# Substitutions in a minibinder against IAA acetyltransferase

The target is a bacterial IAA acetyltransferase.

Target sequence: MDIVHVRSHKKIWLPLLLVGDESEAMIDRYLERGELFVLHDPDARGLCVVTRESGGVAEIKNLAVAAAWRRRGYGKALIEFVCARYASSCHSLQLGTGEVPSTLAFYRACGFVPFDRIPAFFTRNYPRPIVEEGVLLRDMVYLRRRLSAGR

Starting binder sequence: MTLQEKFAKAFGELVLFNDDDESEEYIAYRKRVKLAGSALAQIAEQAYKKGLLATEEEAVEFFKKYLKRFLKLDKKIREEKKQ

All structures and binding effects described here are computed, and none has been measured.

## Y66->I

Y66->I is a predicted loss for binding. In the starting binder, this helix 3 tyrosine lies against target L14, L18 and E24 and hydrogen-bonds to E24. Isoleucine reaches only L14 and has no polar group to offer the glutamate, which probably accounts for the loss. The starting design remains the parent.

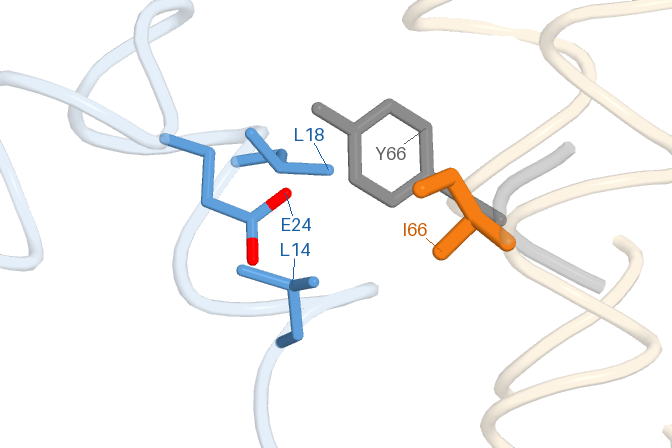
Y66->I, with the old side chain in gray, the new one in orange, and target L14, L18 and E24 in blue. Each close-up shows one of several predicted models, with close polar atoms joined by dashes; a bond that most other predictions lack is treated as absent in the text.

## K50->Q

With K50->Q, predicted affinity falls far below the parent's. The helix 2 lysine forms salt bridges with target E22 and E132, lies along I130, V131 and E132, and shares a backbone hydrogen bond with V131. The variant cannot be placed reliably on the target, so the importance of the positive charge is an inference from the parent.

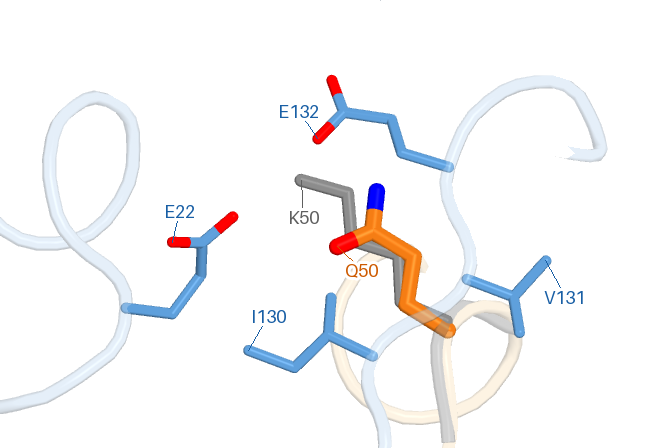
K50->Q laid onto the parent's pose, beside target E22, I130, V131 and E132.

## F70->M

The F70->M variant is predicted to bind more loosely. The helix 3 phenylalanine covers target I12 and P15, whereas methionine keeps only P15. Binder R32 picks up target I12 and W13, but other contacts lapse, including the salt bridge from binder E58 to target R128. Position 70 seems to need its own contact with I12.

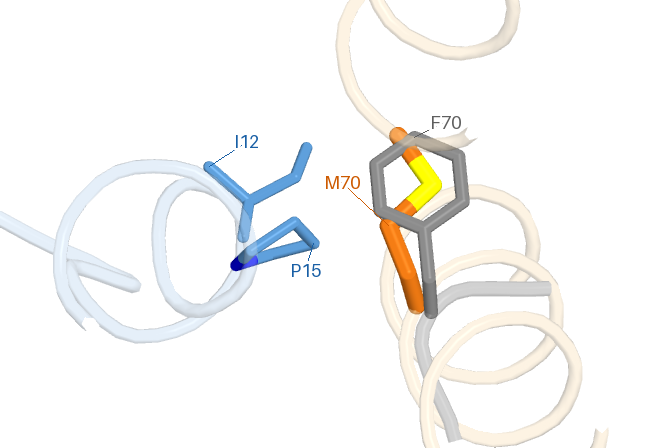
F70->M beside target I12 and P15.

## L40->K

What L40->K does is sharply reduce predicted binding. The leucine, on helix 2, rests against target P15, and with lysine there is no dependable model of the complex. A charged group is probably costly to bury against the nonpolar proline ring.

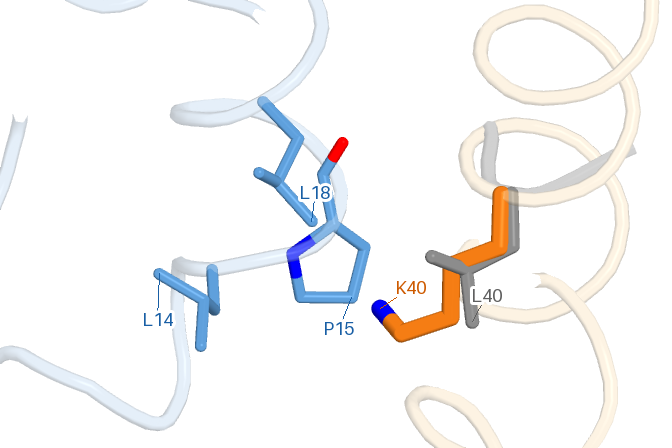
L40->K superimposed on the parent's pose, with target L14, P15 and L18.

## L73->V

L73->V is a large loss for predicted binding. From helix 3, leucine spans target K11 and I12, while the shorter valine touches only I12. Reduced reach is a likely cause, and valine's weaker preference for helices may add to it.

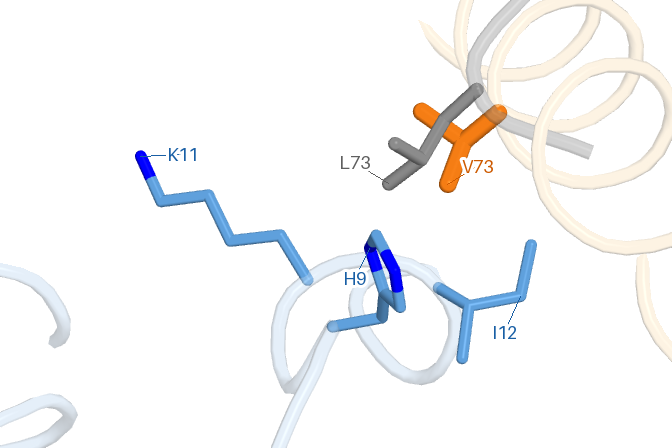
L73->V near target H9, K11 and I12.

## A54->L

With A54->L, predicted affinity stays about level with the parent's. The loop alanine only grazes target R128. Leucine settles against that arginine, as does binder L52, but extra packing on a flexible loop side chain appears to be worth little. The substitution is not carried forward.

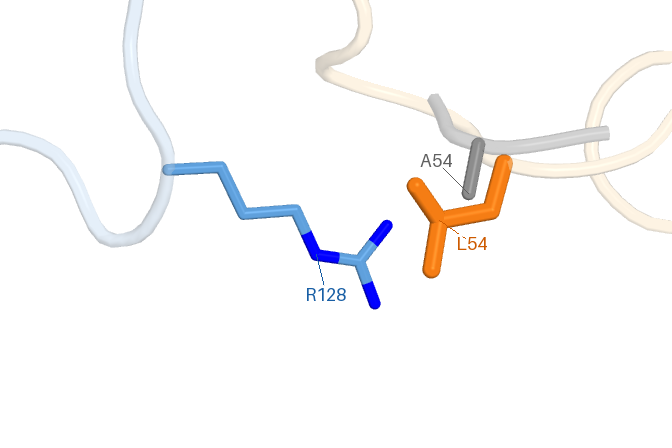
A54->L next to target R128.

## L73->D

The L73->D variant is expected to bind far more loosely. No trustworthy pose emerges to compare with leucine's packing against target K11 and I12. Aspartate is short and charged, so this result, like the valine one, suggests that the position needs a hydrophobic side chain with some reach.

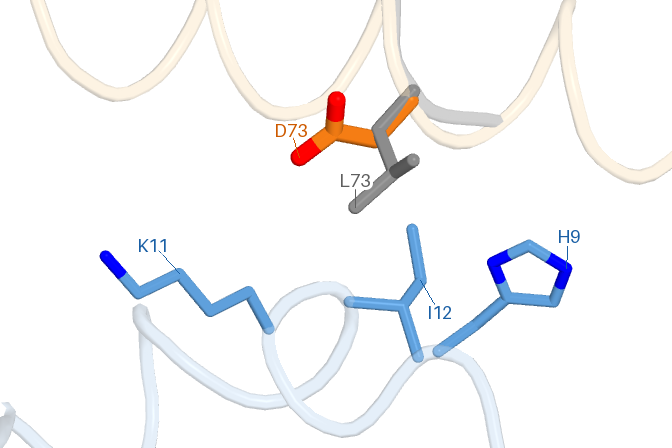
L73->D laid onto the parent's pose, near target H9, K11 and I12.

## Y66->K

Y66->K essentially leaves predicted binding as it was. Lysine gives up the tyrosine's packing against target L14 and L18, but replaces the hydrogen bond to target E24 with a salt bridge. That bridge may supply the compensation isoleucine cannot. The parent keeps its tyrosine.

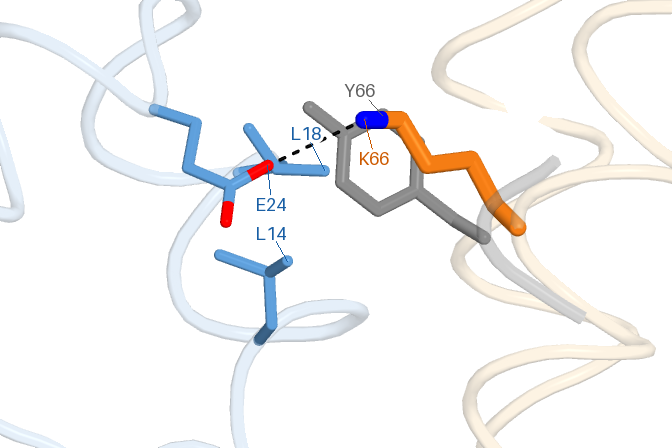
Y66->K with target L14, L18 and E24.

## Y66->R

Y66->R is a loss for modelled binding. Although positive like lysine, arginine only brushes target L18 and E24, reproducing neither the tyrosine's packing nor its hydrogen bond. Binder E58 also loses its salt bridge to target R128. Charge alone seems insufficient here unless the side chain actually engages E24.

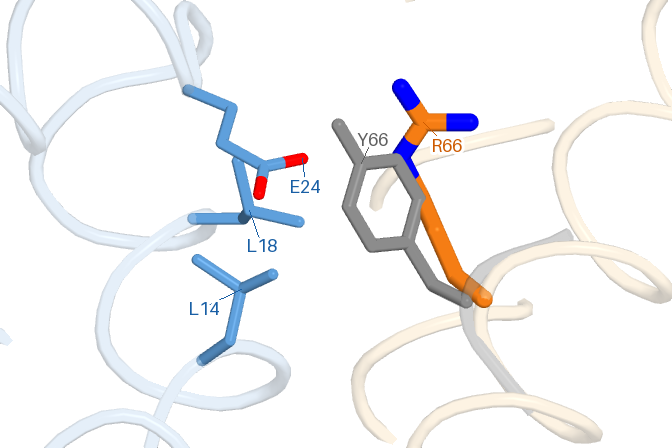
Y66->R with target L14, L18 and E24.

## A36->I

With A36->I, computed affinity declines from the parent's. Either side chain contacts target P15 from helix 2, so the local contact does not explain the result. Contacts elsewhere come and go, with binder Q42 no longer packing against target A67, for example. The added bulk may shift how the helix sits.

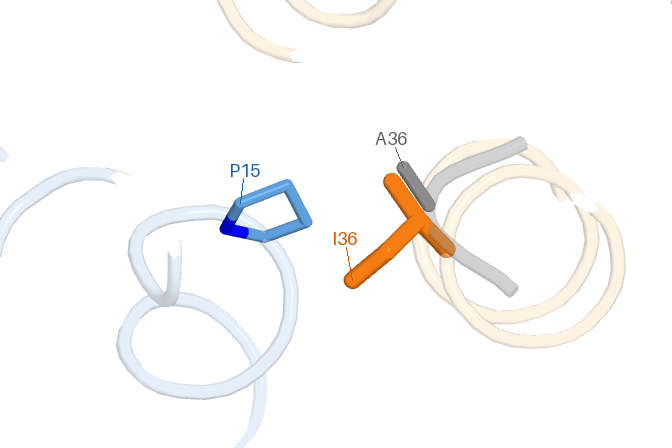
A36->I beside target P15.

## G51->I

The G51->I variant is predicted to bind much more loosely. The loop glycine lightly touches target R128 and P129, and isoleucine grazes only R128, too small a difference to explain the drop. The turn after binder helix 2 may need a backbone conformation that glycine adopts easily and isoleucine does not.

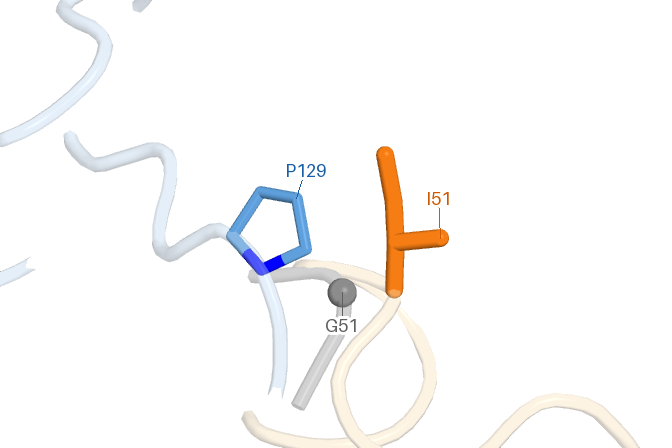
G51->I near target P129.

## L52->K

What L52->K does is boost predicted binding. The loop leucine lies against target I130 and the acidic E22. Lysine instead forms a salt bridge with E22, packs against target R128 and hydrogen-bonds to the backbone of target P129. A polar side chain seems to suit these surroundings better, even though binder K50 loses its hold on target E132. This variant becomes the parent.

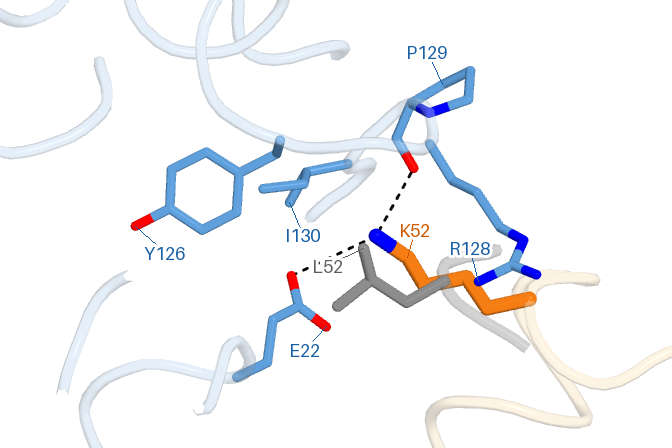
L52->K among target E22, Y126, R128, P129 and I130.

## K52->Q

K52->Q is predicted to be roughly neutral against the new parent. Glutamine drops the salt bridge to target E22 but keeps the contact with R128 and the hydrogen bond to the P129 backbone. Engaging this target loop may therefore matter more than the charge does. Lysine stays.

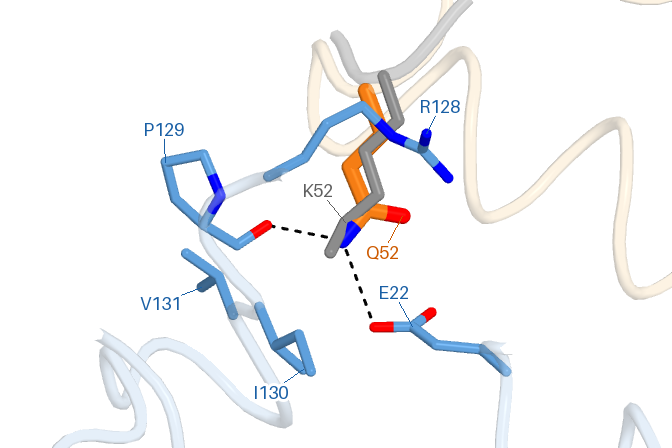
K52->Q among target E22, R128, P129, I130 and V131.

## F70->I

With F70->I, computed affinity shows no real departure from the parent's. Isoleucine keeps both target I12 and P15, which methionine does not, while binder R32 gains target W13 and binder D74 gains target I12. The aromatic ring appears dispensable if the same surface is covered. The parent retains phenylalanine.

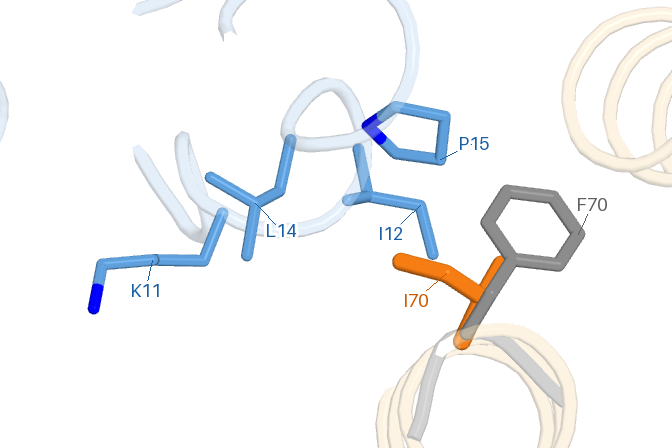
F70->I beside target K11, I12, L14 and P15.

## R69->Q

The R69->Q variant is expected to bind far more loosely. The helix 3 arginine sits close to the like charge of target K11, but also forms a salt bridge with target E24. Glutamine only skims target L14 and E24. Losing the bridge apparently outweighs both the relief from repulsion and a restored salt bridge between binder K50 and target E132.

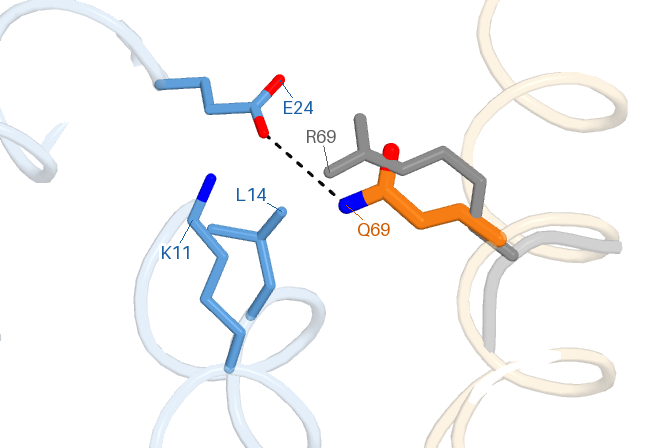
R69->Q with target K11, L14 and E24.

## L40->K on the K52 parent

On this parent too, L40->K greatly reduces predicted binding. Leucine still rests on target P15, and the lysine variant again has no reliable placement. The change in the binder's loop does not seem to relax the need for a nonpolar side chain here.

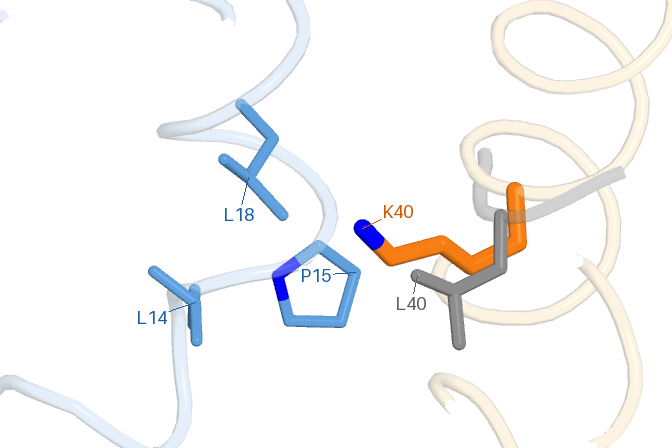
L40->K overlaid on the parent's pose, with target L14, P15 and L18.

## K52->H

K52->H is about neutral for predicted binding. Like glutamine, histidine loses the salt bridge to target E22 while still lying against R128 and hydrogen-bonding to the P129 backbone. This supports the idea that the position chiefly needs a hydrogen-bond donor able to reach that target loop. Lysine is again retained.

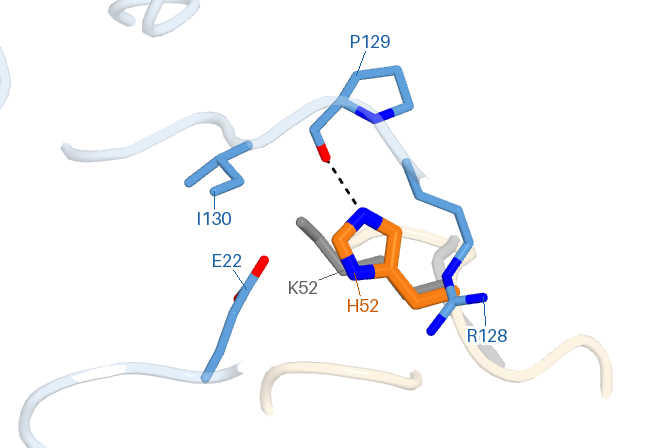
K52->H among target E22, R128, P129 and I130.

## R69->I

With R69->I, modelled affinity drops steeply from the parent's. Isoleucine makes only glancing contact with target L14, and the arginine's salt bridge to target E24 is gone. Since polar and hydrophobic replacements both fare so poorly, the missing charge pair is the likeliest common cause.

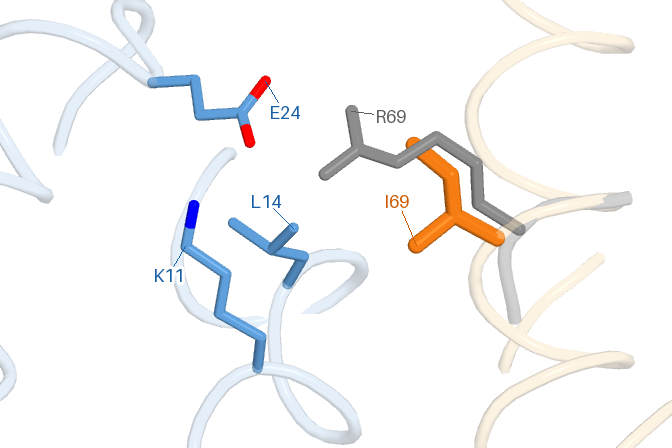
R69->I with target K11, L14 and E24.

## I43->A

The I43->A variant is predicted to bind more tightly. Alanine keeps the isoleucine's contacts with target L18 and V19, and its neighbours on helix 2 gain new ones. Binder A39 reaches target L16, while binder Q42 meets target V19 and hydrogen-bonds to the backbone of target A67. The smaller side chain plausibly lets the helix settle closer. The substitution is kept.

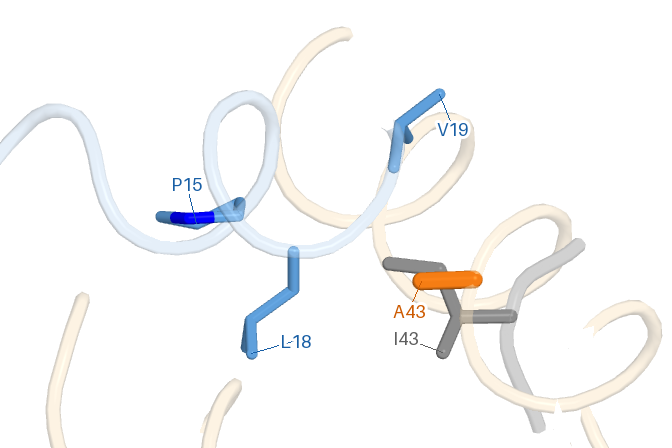
I43->A beside target P15, L18 and V19.

## L52->K and I43->A together

The best design in the series carries L52->K and I43->A, and is predicted to bind far better than the start, with a confidently modelled interface.

Final binder sequence: MTLQEKFAKAFGELVLFNDDDESEEYIAYRKRVKLAGSALAQAAEQAYKKGKLATEEEAVEFFKKYLKRFLKLDKKIREEKKQ

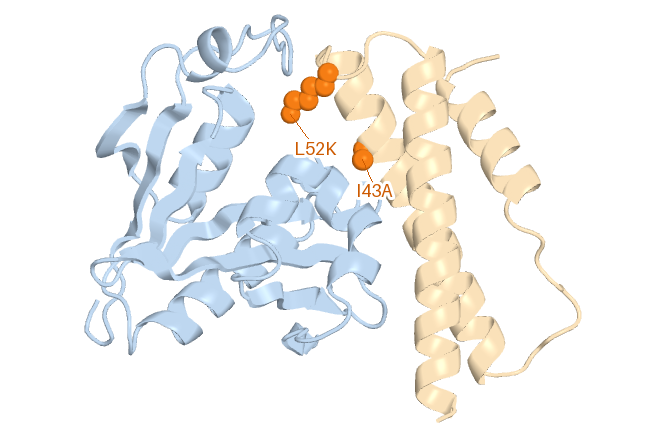
The final complex, with the target in pale blue, the binder in pale orange, and the side chains from L52->K and I43->A as orange spheres.

## What this target wants from a binder

The predictions favor a close hydrophobic fit over the target's helical stretch from I12 to V19. On binder helix 2, that means alanine rather than isoleucine at 36 and 43, with A39 and a nonpolar L40 against target P15. On helix 3, position 70 should cover both target I12 and P15, as phenylalanine and isoleucine do, and position 73 does best with leucine's reach to target K11 and I12.

Around that core, they favor side chains that pair with the target's glutamates: binder K50 with E22 and E132, binder R69 with E24, and tyrosine or lysine at 66, also with E24. In the binder's loop, they favor glycine at 51 and a hydrogen-bond donor at 52, where lysine, glutamine and histidine perform alike. The exact partners of that donor are less certain, since the final model has K52 bridging to target E22 and lying against I130, without the bond to P129.

The changes predicted to cost the most are putting a charge at 40 or 73, shortening L73, removing the charge of K50 or R69, and placing a bulky, branched residue at 51. Larger side chains are no dependable route to tighter predicted binding: added bulk makes little difference at 54 and hurts at 36, while trimming helps at 43.